A single tryptophan sits in a short helical stretch of this target, the tetracyclin repressor-like C-terminal domain-containing protein from Streptosporangiales. Around it lies a mix of greasy and charged side chains, and facing it is a 69-residue minibinder with four strands and a helix.

The target reads: MGEIPTGLTADPARPLTHITDTLLHDVDFADWEQFDGEHPLLVMLRSAGRPAIRDQLRTQICEGYLPDFAERMGGENPALRAELVGALLLGMGVMRSLLDSPALRDASFEETRTLVRRLVTTLTS

The starting binder reads: SNYLLFFALVIKKNGDTYDFRMLSRREDGKFELAPLERNPDGSITKLEAKEITKEEVKEALREHEEALA

Co-folded model of the target and the binder:
């Protein structure tokens, strides 16, 4: 029998901003041409048109990635706030990599990270 | 550390059904692929993961796209 893998969000020594920076780098800014131009998570998202795949994706994201992230948030609506952070990062991936959005495509990682940190800090404080 | 950077669902067509697999990237940059089983209660069990090469990652992603066609 296996277990749900431990993501970065489960590491108590790792600050939430570091986790989001790492995901921003890997999901949104890494060169995925070696994988035909998209992060595997984005490839999966395009698969959500089938109900069985959609249900599996929801389970992996909402029961695998986000609960540990939400547990580290205090205050109101921690699950919602964690989901909004996830939506931001995935949406940026779609805009930047699939739609080739000019501002996101042209911005450096550091410029983007600075702005994303402000949003994430608002959602996680 | 053994923490994963991400893990993602990739499927493979198996006759009239699908094999569900978890593709994971570790903090050291390497990739793993693990079969997934859906339990009767709806939960998911990850079976034994195997470290895979970049070429095997590309194959798994190609198999996923083929399963959707």
């Amino acid at each position: 029998m296996g277990e749900i893998p431990t993501g970065l969000t489960a590491d108590p020594a790792r600050p939430l901003t570091h986790i989001t920076d790492t995901l921003l780098h890997d999901v949104d800014f890494a060169d995925w041409e070696q994988f035909d131009g998209e992060h595997p998570l984005l490839v999966m998202l395009r698969s959500a048109g089938r109900p069985a795949i959609r249900d599996q994706l929801r389970t992996q994201i909402c029961e695998g990635y986000l609960p540990d992230f939400a547990e580290r948030m205090g205050g109101e609506n921690p699950a919602l706030r964690a989901e909004l952070v996830g939506a931001l990062l995935l949406g940026m991936g779609v805009m930047r990599s699939l739609l080739d959005s000019p501002a996101l495509r042209d911005a450096s990682f550091e410029e983007t990270r600075t702005l994303v940190r402000r949003l994430v800090t608002t959602l996680t404080s | 550390s053994n923490y994963l950077l991400f893990f993602a669902l990739v499927i493979k067509k198996n006759g009239d059904t699908y094999d569900f697999r978890m593709l994971s990237r570790r903090e050291d940059g390497k990739f793993e692929l693990a079969p997934l089983e859906r339990n009767p209660d709806g939960s998911i069990t990850k079976l034994e993961a195997k470290e895979i090469t970049k070429e095997e990652v590309k194959e798994a992603l190609r198999e996923h796209e083929e399963a959707l066609a």

Nothing here is measured: the structures are computed, and each change in binding is a prediction drawn from the modelled interface. Each candidate is built on the current lead, initially the starting binder, and compared with it.

What does L4I/F7I do to the first strand? Binder L4 touches target P5 and pairs its backbone with T6 and L8, while binder F7 lies against target Y65 and hydrogen-bonds to it through the backbone. The candidate ranks about level, and the lead stays. I4 keeps only the pairing with T6, and I7 meets target W32 and P40 instead, so new packing may offset what is lost.

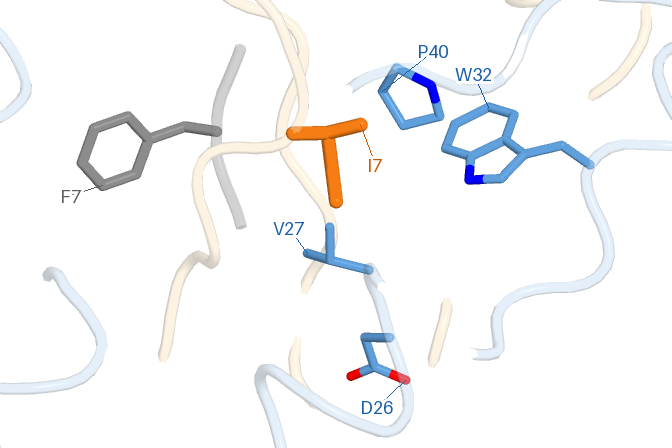
F7I near target D26, V27, W32 and P40, with the old binder laid onto the new pose, the old side chain gray, the new one orange and target residues blue. These views use one predicted model apiece and draw its polar contacts as dashes; a bond that most other predictions lack is treated as absent in the text.

How about A67D, in the helix, where the alanine only grazes target R50? The ranking holds steady, and the replacement is left behind. D67 hydrogen-bonds to R50 through its backbone but forms no salt bridge, so the added charge seems to go unused.

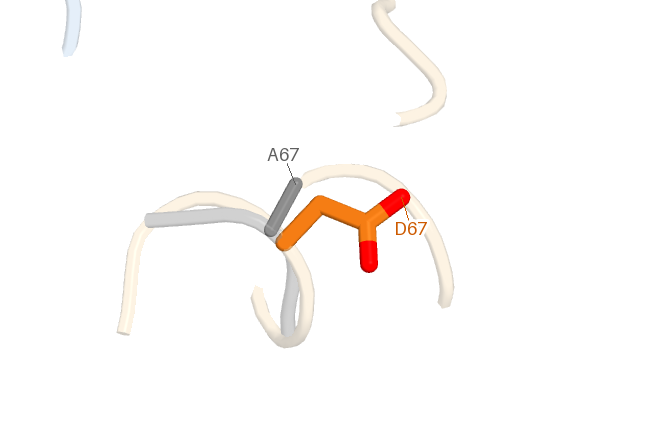
A67D, with no target residue close enough to draw.

Does V57M matter, given that this helix valine rests on target F35? No real change is predicted, so valine stays. Methionine rests on the same ring, suggesting that either hydrophobic side chain can serve here.

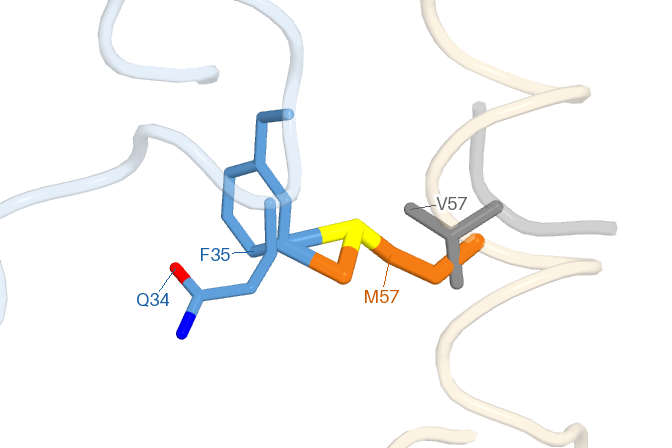
V57M beside target Q34 and F35.

What comes of L4Q/H64Y/E65I? Binder L4 runs along the target's N-terminal segment. In the helix, H64 touches target V43 and hydrogen-bonds to S47, and E65 forms a salt bridge with target R46. This candidate ranks worse and is dropped. Its pose is too uncertain to read, so the loss cannot be assigned to any one replacement.

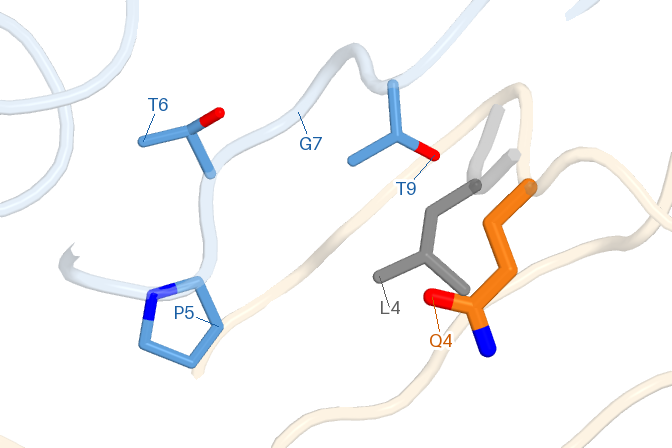
L4Q near target P5, T6, G7 and T9.

And L5H/A8F/E65H? Binder L5 touches target L8, binder A8 sits against target P40 and L41, and binder E65 has its bridge to R46. The result is a predicted gain and a new lead. H5 meets target T22, H65 hardly reaches R46, and F8 adds target W32 and M44 to the alanine's partners. A large ring filling hydrophobic space is a plausible explanation, although the three replacements are not tested separately.

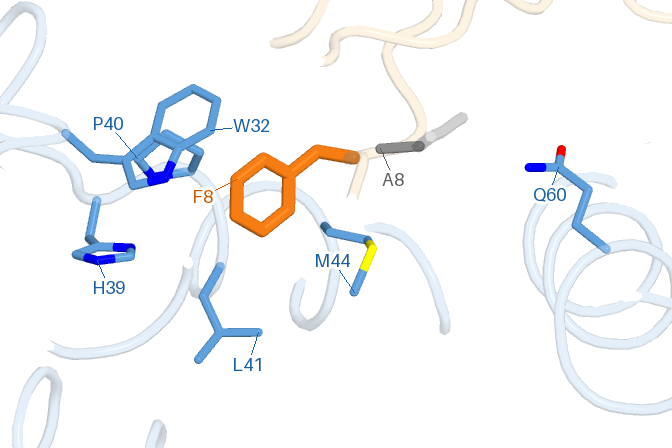
A8F among target W32, H39, P40, L41, M44 and Q60.

Can R25K make a difference in the second strand, where the arginine now lies against target W32? The two designs rank alike, and arginine is retained. K25 leaves the tryptophan for a salt bridge with target D26, perhaps an even exchange.

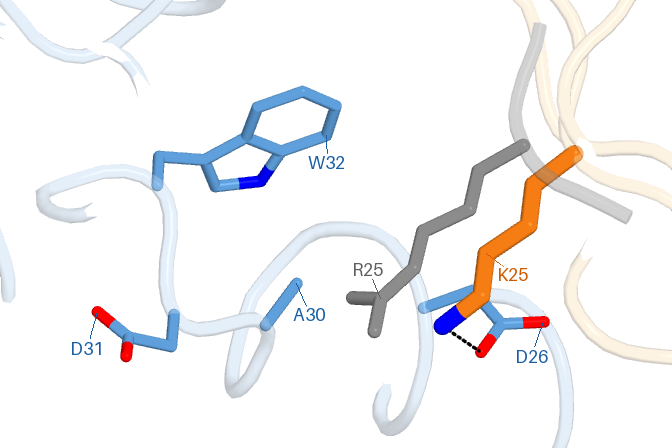
R25K near target D26, A30, D31 and W32.

What follows from M22N, on the same strand, where the methionine touches target P5? It ranks better and becomes the current lead. N22 hydrogen-bonds to target Q60, while binder F7 gains contact with target I61 and binder F8 with target H39. Amides both donate and accept hydrogen bonds, so asparagine suits a glutamine partner and may help seat the sheet.

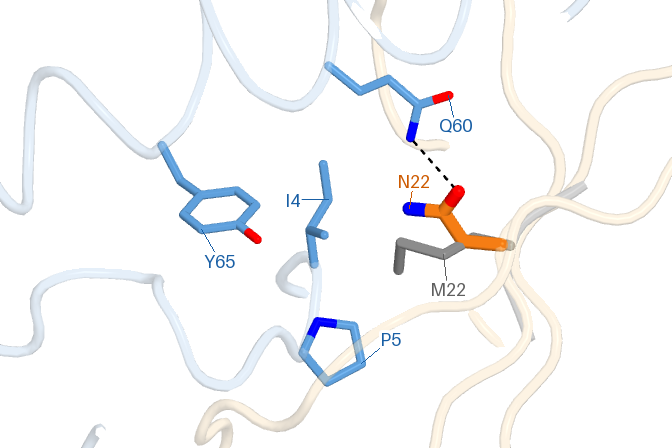
M22N near target I4, P5, Q60 and Y65.

How does L68N fare at the end of the helix? The leucine packs against target S47 and R50, with a backbone hydrogen bond to R50. The predicted loss is large, and leucine stays. N68 keeps only the contact with S47. Arginine has a long hydrocarbon stem beneath its charge, which leucine probably covers better than a small polar amide can.

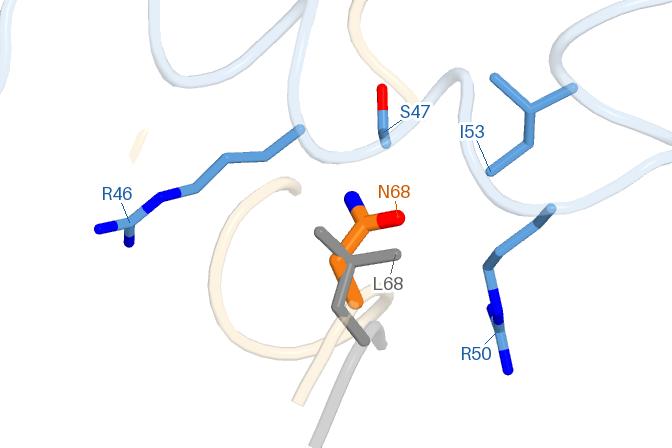
L68N beside target R46, S47, R50 and I53.

What happens with F8M/L9N/F20H? Binder F8 contacts target W32, H39, P40 and L41; binder L9 contacts target M44, Q56 and L57; and binder F20 contacts target I53 and Q56. The candidate ranks far worse and is discarded, with no dependable pose. Removing a ring and making two greasy positions polar may strip the sheet's hydrophobic face, but the individual effects are unknown.

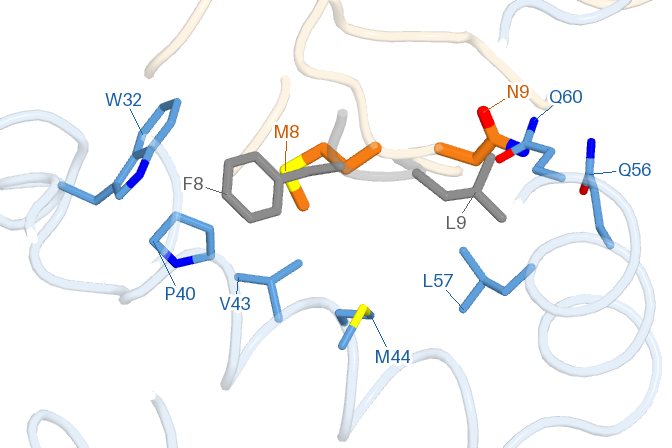
F8M and L9N near target W32, P40, V43, M44, Q56, L57 and Q60.

Where does S1T/F8E leave the design? Binder S1 has no lasting contact, whereas F8 occupies the patch around target W32 and P40. A loss is predicted, so the lead is unchanged. The pose shifts, E8 hydrogen-bonds to target Y65 and, by its backbone, to Q60, and binder N22 loses its own bond to Q60. T1 still has no steady partner, making a charge in a greasy patch the likelier cause.

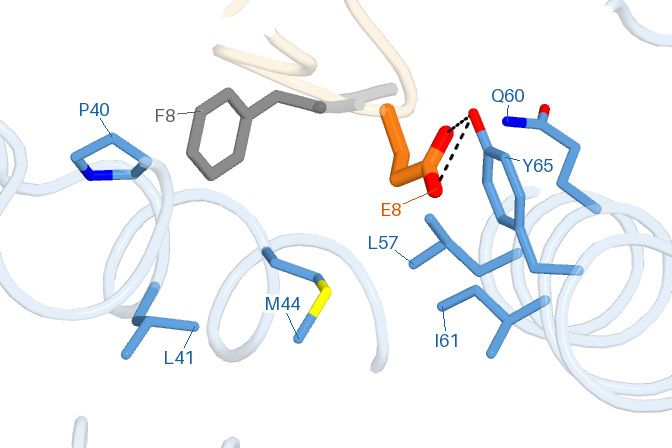
F8E near target P40, L41, M44, L57, Q60, I61 and Y65.

What of F8W/I11E/K46E? Binder F8 lies in that same patch, binder I11 rests on target I53, and binder K46 just brushes target P5. This combination falls far down the ranking and is not kept. No reliable pose emerges. The bigger ring could crowd the site, or glutamate could be ill suited to I53, and the candidate cannot distinguish these possibilities.

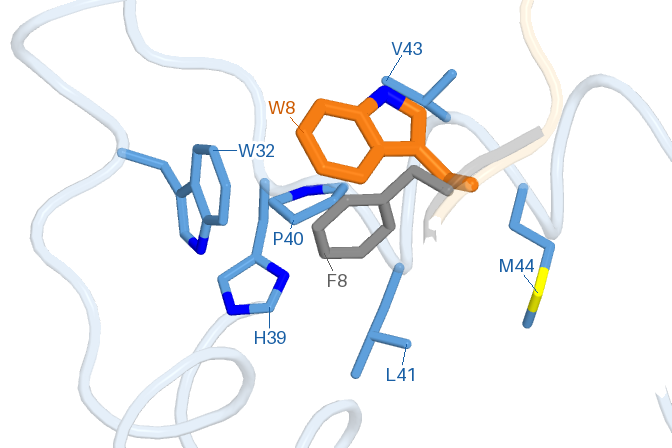
F8W among target W32, H39, P40, L41, V43 and M44.

How does the first strand respond to H5V? The histidine now pairs its backbone with target G7 and both touches and hydrogen-bonds to target D26. Valine brings a predicted gain and takes over the lead. In a shifted pose, V5 packs against target T22 and makes a backbone hydrogen bond to target Y65, while binder L4 gains backbone pairing with target T6. Valine's branched side chain favors strands, which may help this edge settle.

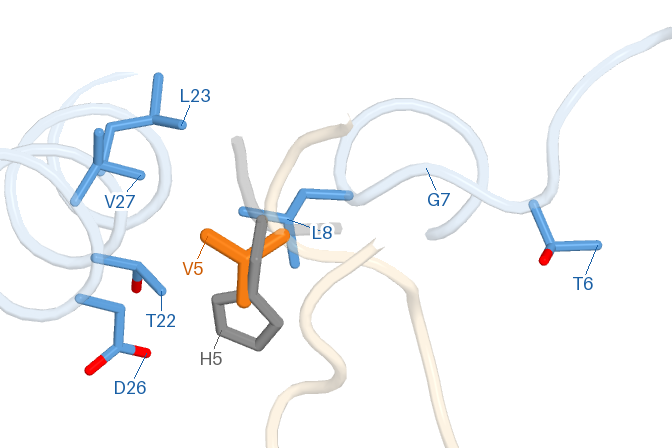
H5V near target T6, G7, L8, T22, L23, D26 and V27.

What does L68N do on this lead, where the leucine still holds target S47 and R50? It ranks far worse and is set aside. N68 touches S47 and this time hydrogen-bonds to R50, yet no longer packs against it. A polar bond apparently cannot substitute for the leucine's nonpolar surface.

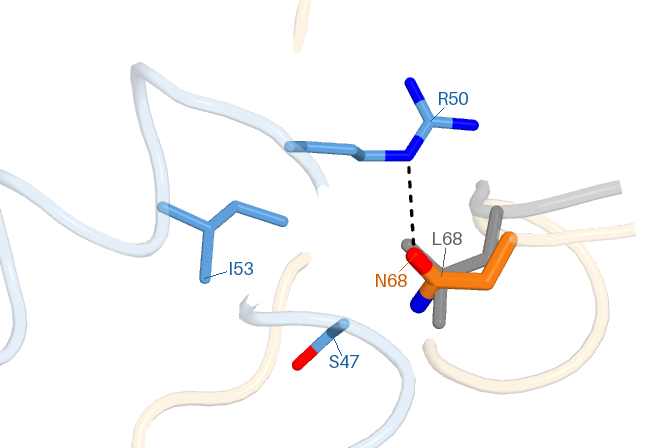
L68N beside target S47, R50 and I53.

And in the combination I44V/K50R/L68N? Binder I44, in the fourth strand, touches target Q56, T59 and Q60; binder K50, in a loop, has no steady partner; and L68 sits as before. A large predicted loss leaves the lead in place. V44 reaches only Q56, the binder's new R50 finds no partner, and N68 touches only S47. Since L68N alone costs so much, little can be inferred about its companions.

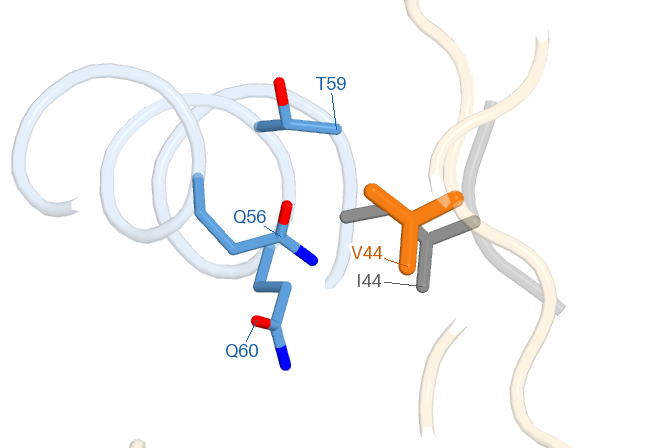
I44V beside target Q56, T59 and Q60.

What is the effect of E27P, in a loop where the glutamate touches target L8 and forms a salt bridge with target R14? The candidate ranks worse, so glutamate remains. P27 has no lasting contact, the pose moves, and binder L4 loses its backbone pairing with target T6 and L8. The missing charge and proline's rigid backbone could both contribute.

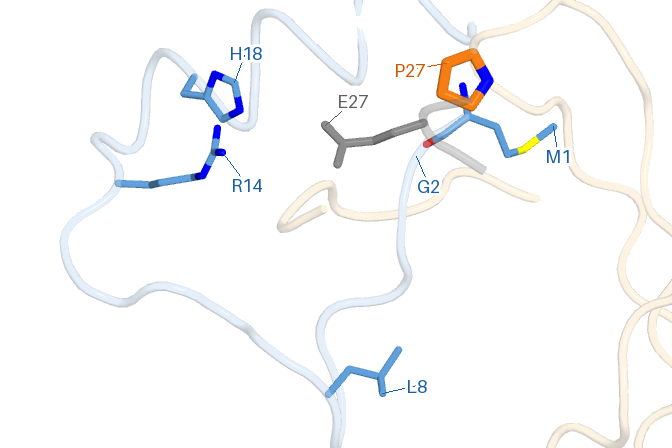
E27P near target M1, G2, L8, R14 and H18.

How does R25K rank in the present setting? The arginine now packs against target D26, forms a salt bridge with it and hydrogen-bonds to its backbone. This time a loss is predicted, and the lead stands. K25 keeps the salt bridge alone. Arginine's broad tip can make several bonds at once, which may explain why a replacement that was neutral beside W32 has a cost here.

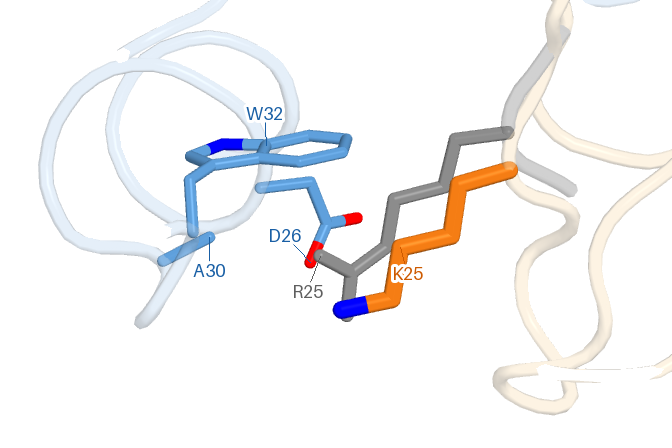
R25K near target D26, A30 and W32.

What does L4I/F6L bring? Binder L4 pairs its backbone with target T6 and L8, and binder F6 lies against target L23 and Y65. The pair ranks better and becomes the current lead. The pose shifts: I4 packs against target T22, L23 and D26, L6 meets target W32, and binder F7 gains target W32, P40 and V43. The strand seems to find a better hydrophobic fit. L4I also appeared in a neutral candidate, but neither replacement is tested alone, so they share the credit.

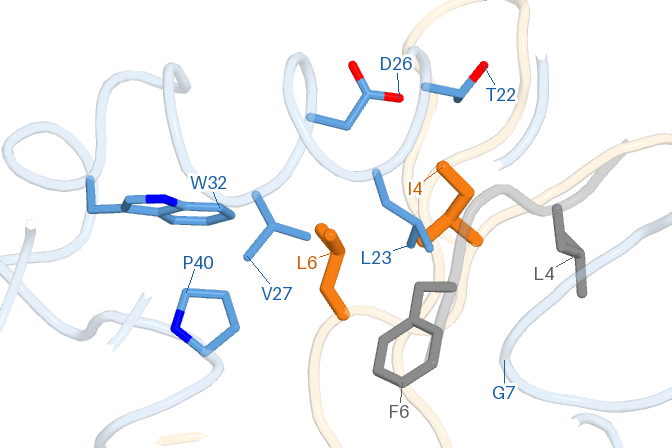
L4I and F6L near target G7, T22, L23, D26, V27, W32 and P40.

What about L6M, with that leucine resting on target W32? The predicted loss is large, and leucine is kept. M6 lies against target L23 and V27 in a shifted pose, binder I4 loses target T22 and L23, and binder F7 loses W32. Both side chains are hydrophobic, so shape probably matters: the longer, unbranched methionine may seat the whole strand differently.

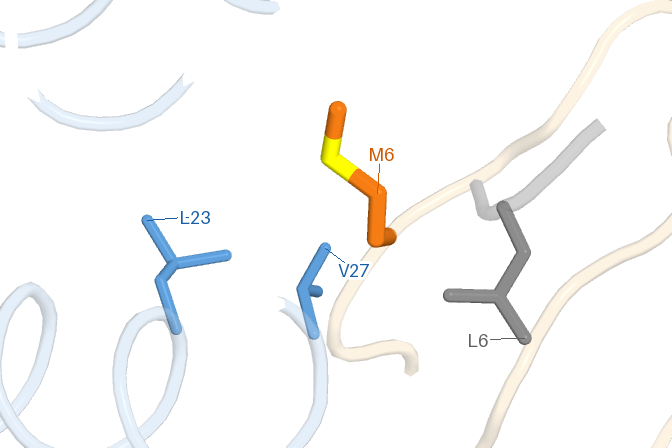
L6M near target L23 and V27, with the old binder laid onto the new pose.

The best design overall carries L4I/L5V/F6L/A8F/M22N/E65H relative to the start. It ranks far better than the starting binder, and its interface is predicted with confidence.

Its sequence is: SNYIVLFFLVIKKNGDTYDFRNLSRREDGKFELAPLERNPDGSITKLEAKEITKEEVKEALREHHEALA

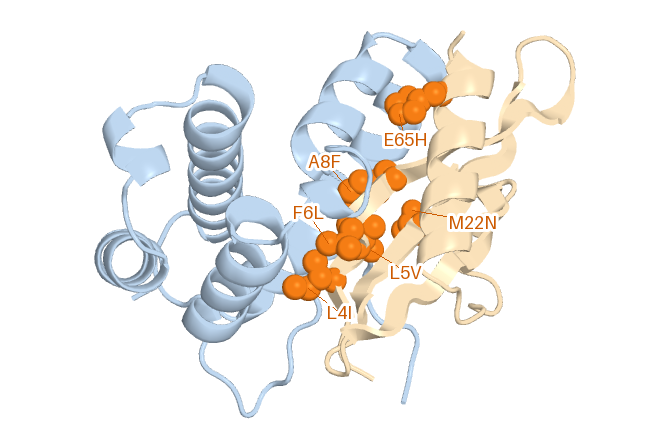
The final complex, with the target pale blue, the binder pale orange and side chains that differ from the start as orange spheres.

What, then, does this target want? The predictions favor a hydrophobic first strand with well-matched shapes. Binder I4 covers target T22 and L23, and binder L6 and F7 meet target W32, with F7 extending to P40 and V43. Binder F8, having changed partners as the pose moved, sits among target M44, L57, Q60, I61 and Y65. Binder V10, Y18 and F20 gather on target I53. Along the binder's helix, V57 rests on target F35, and L68 supplies nonpolar packing against target S47 and R50.

Around this core, the models favor polar side chains with specific partners: an amide at binder position 22 for target Q60 and glutamate at binder position 27 for target R14. Binder R38 also bonds to target Q56 and T59, and binder H65 to target E38, though neither is tested alone.

The predictions argue most clearly against asparagine at binder position 68 and methionine at 6, and also against proline at 27 and, depending on the pose, lysine at 25. Less certainly, they discourage charged or polar replacements on the sheet's greasy face, at positions 8, 9, 11 and 20. Binder positions 57 and 67 appear tolerant of the replacements tried.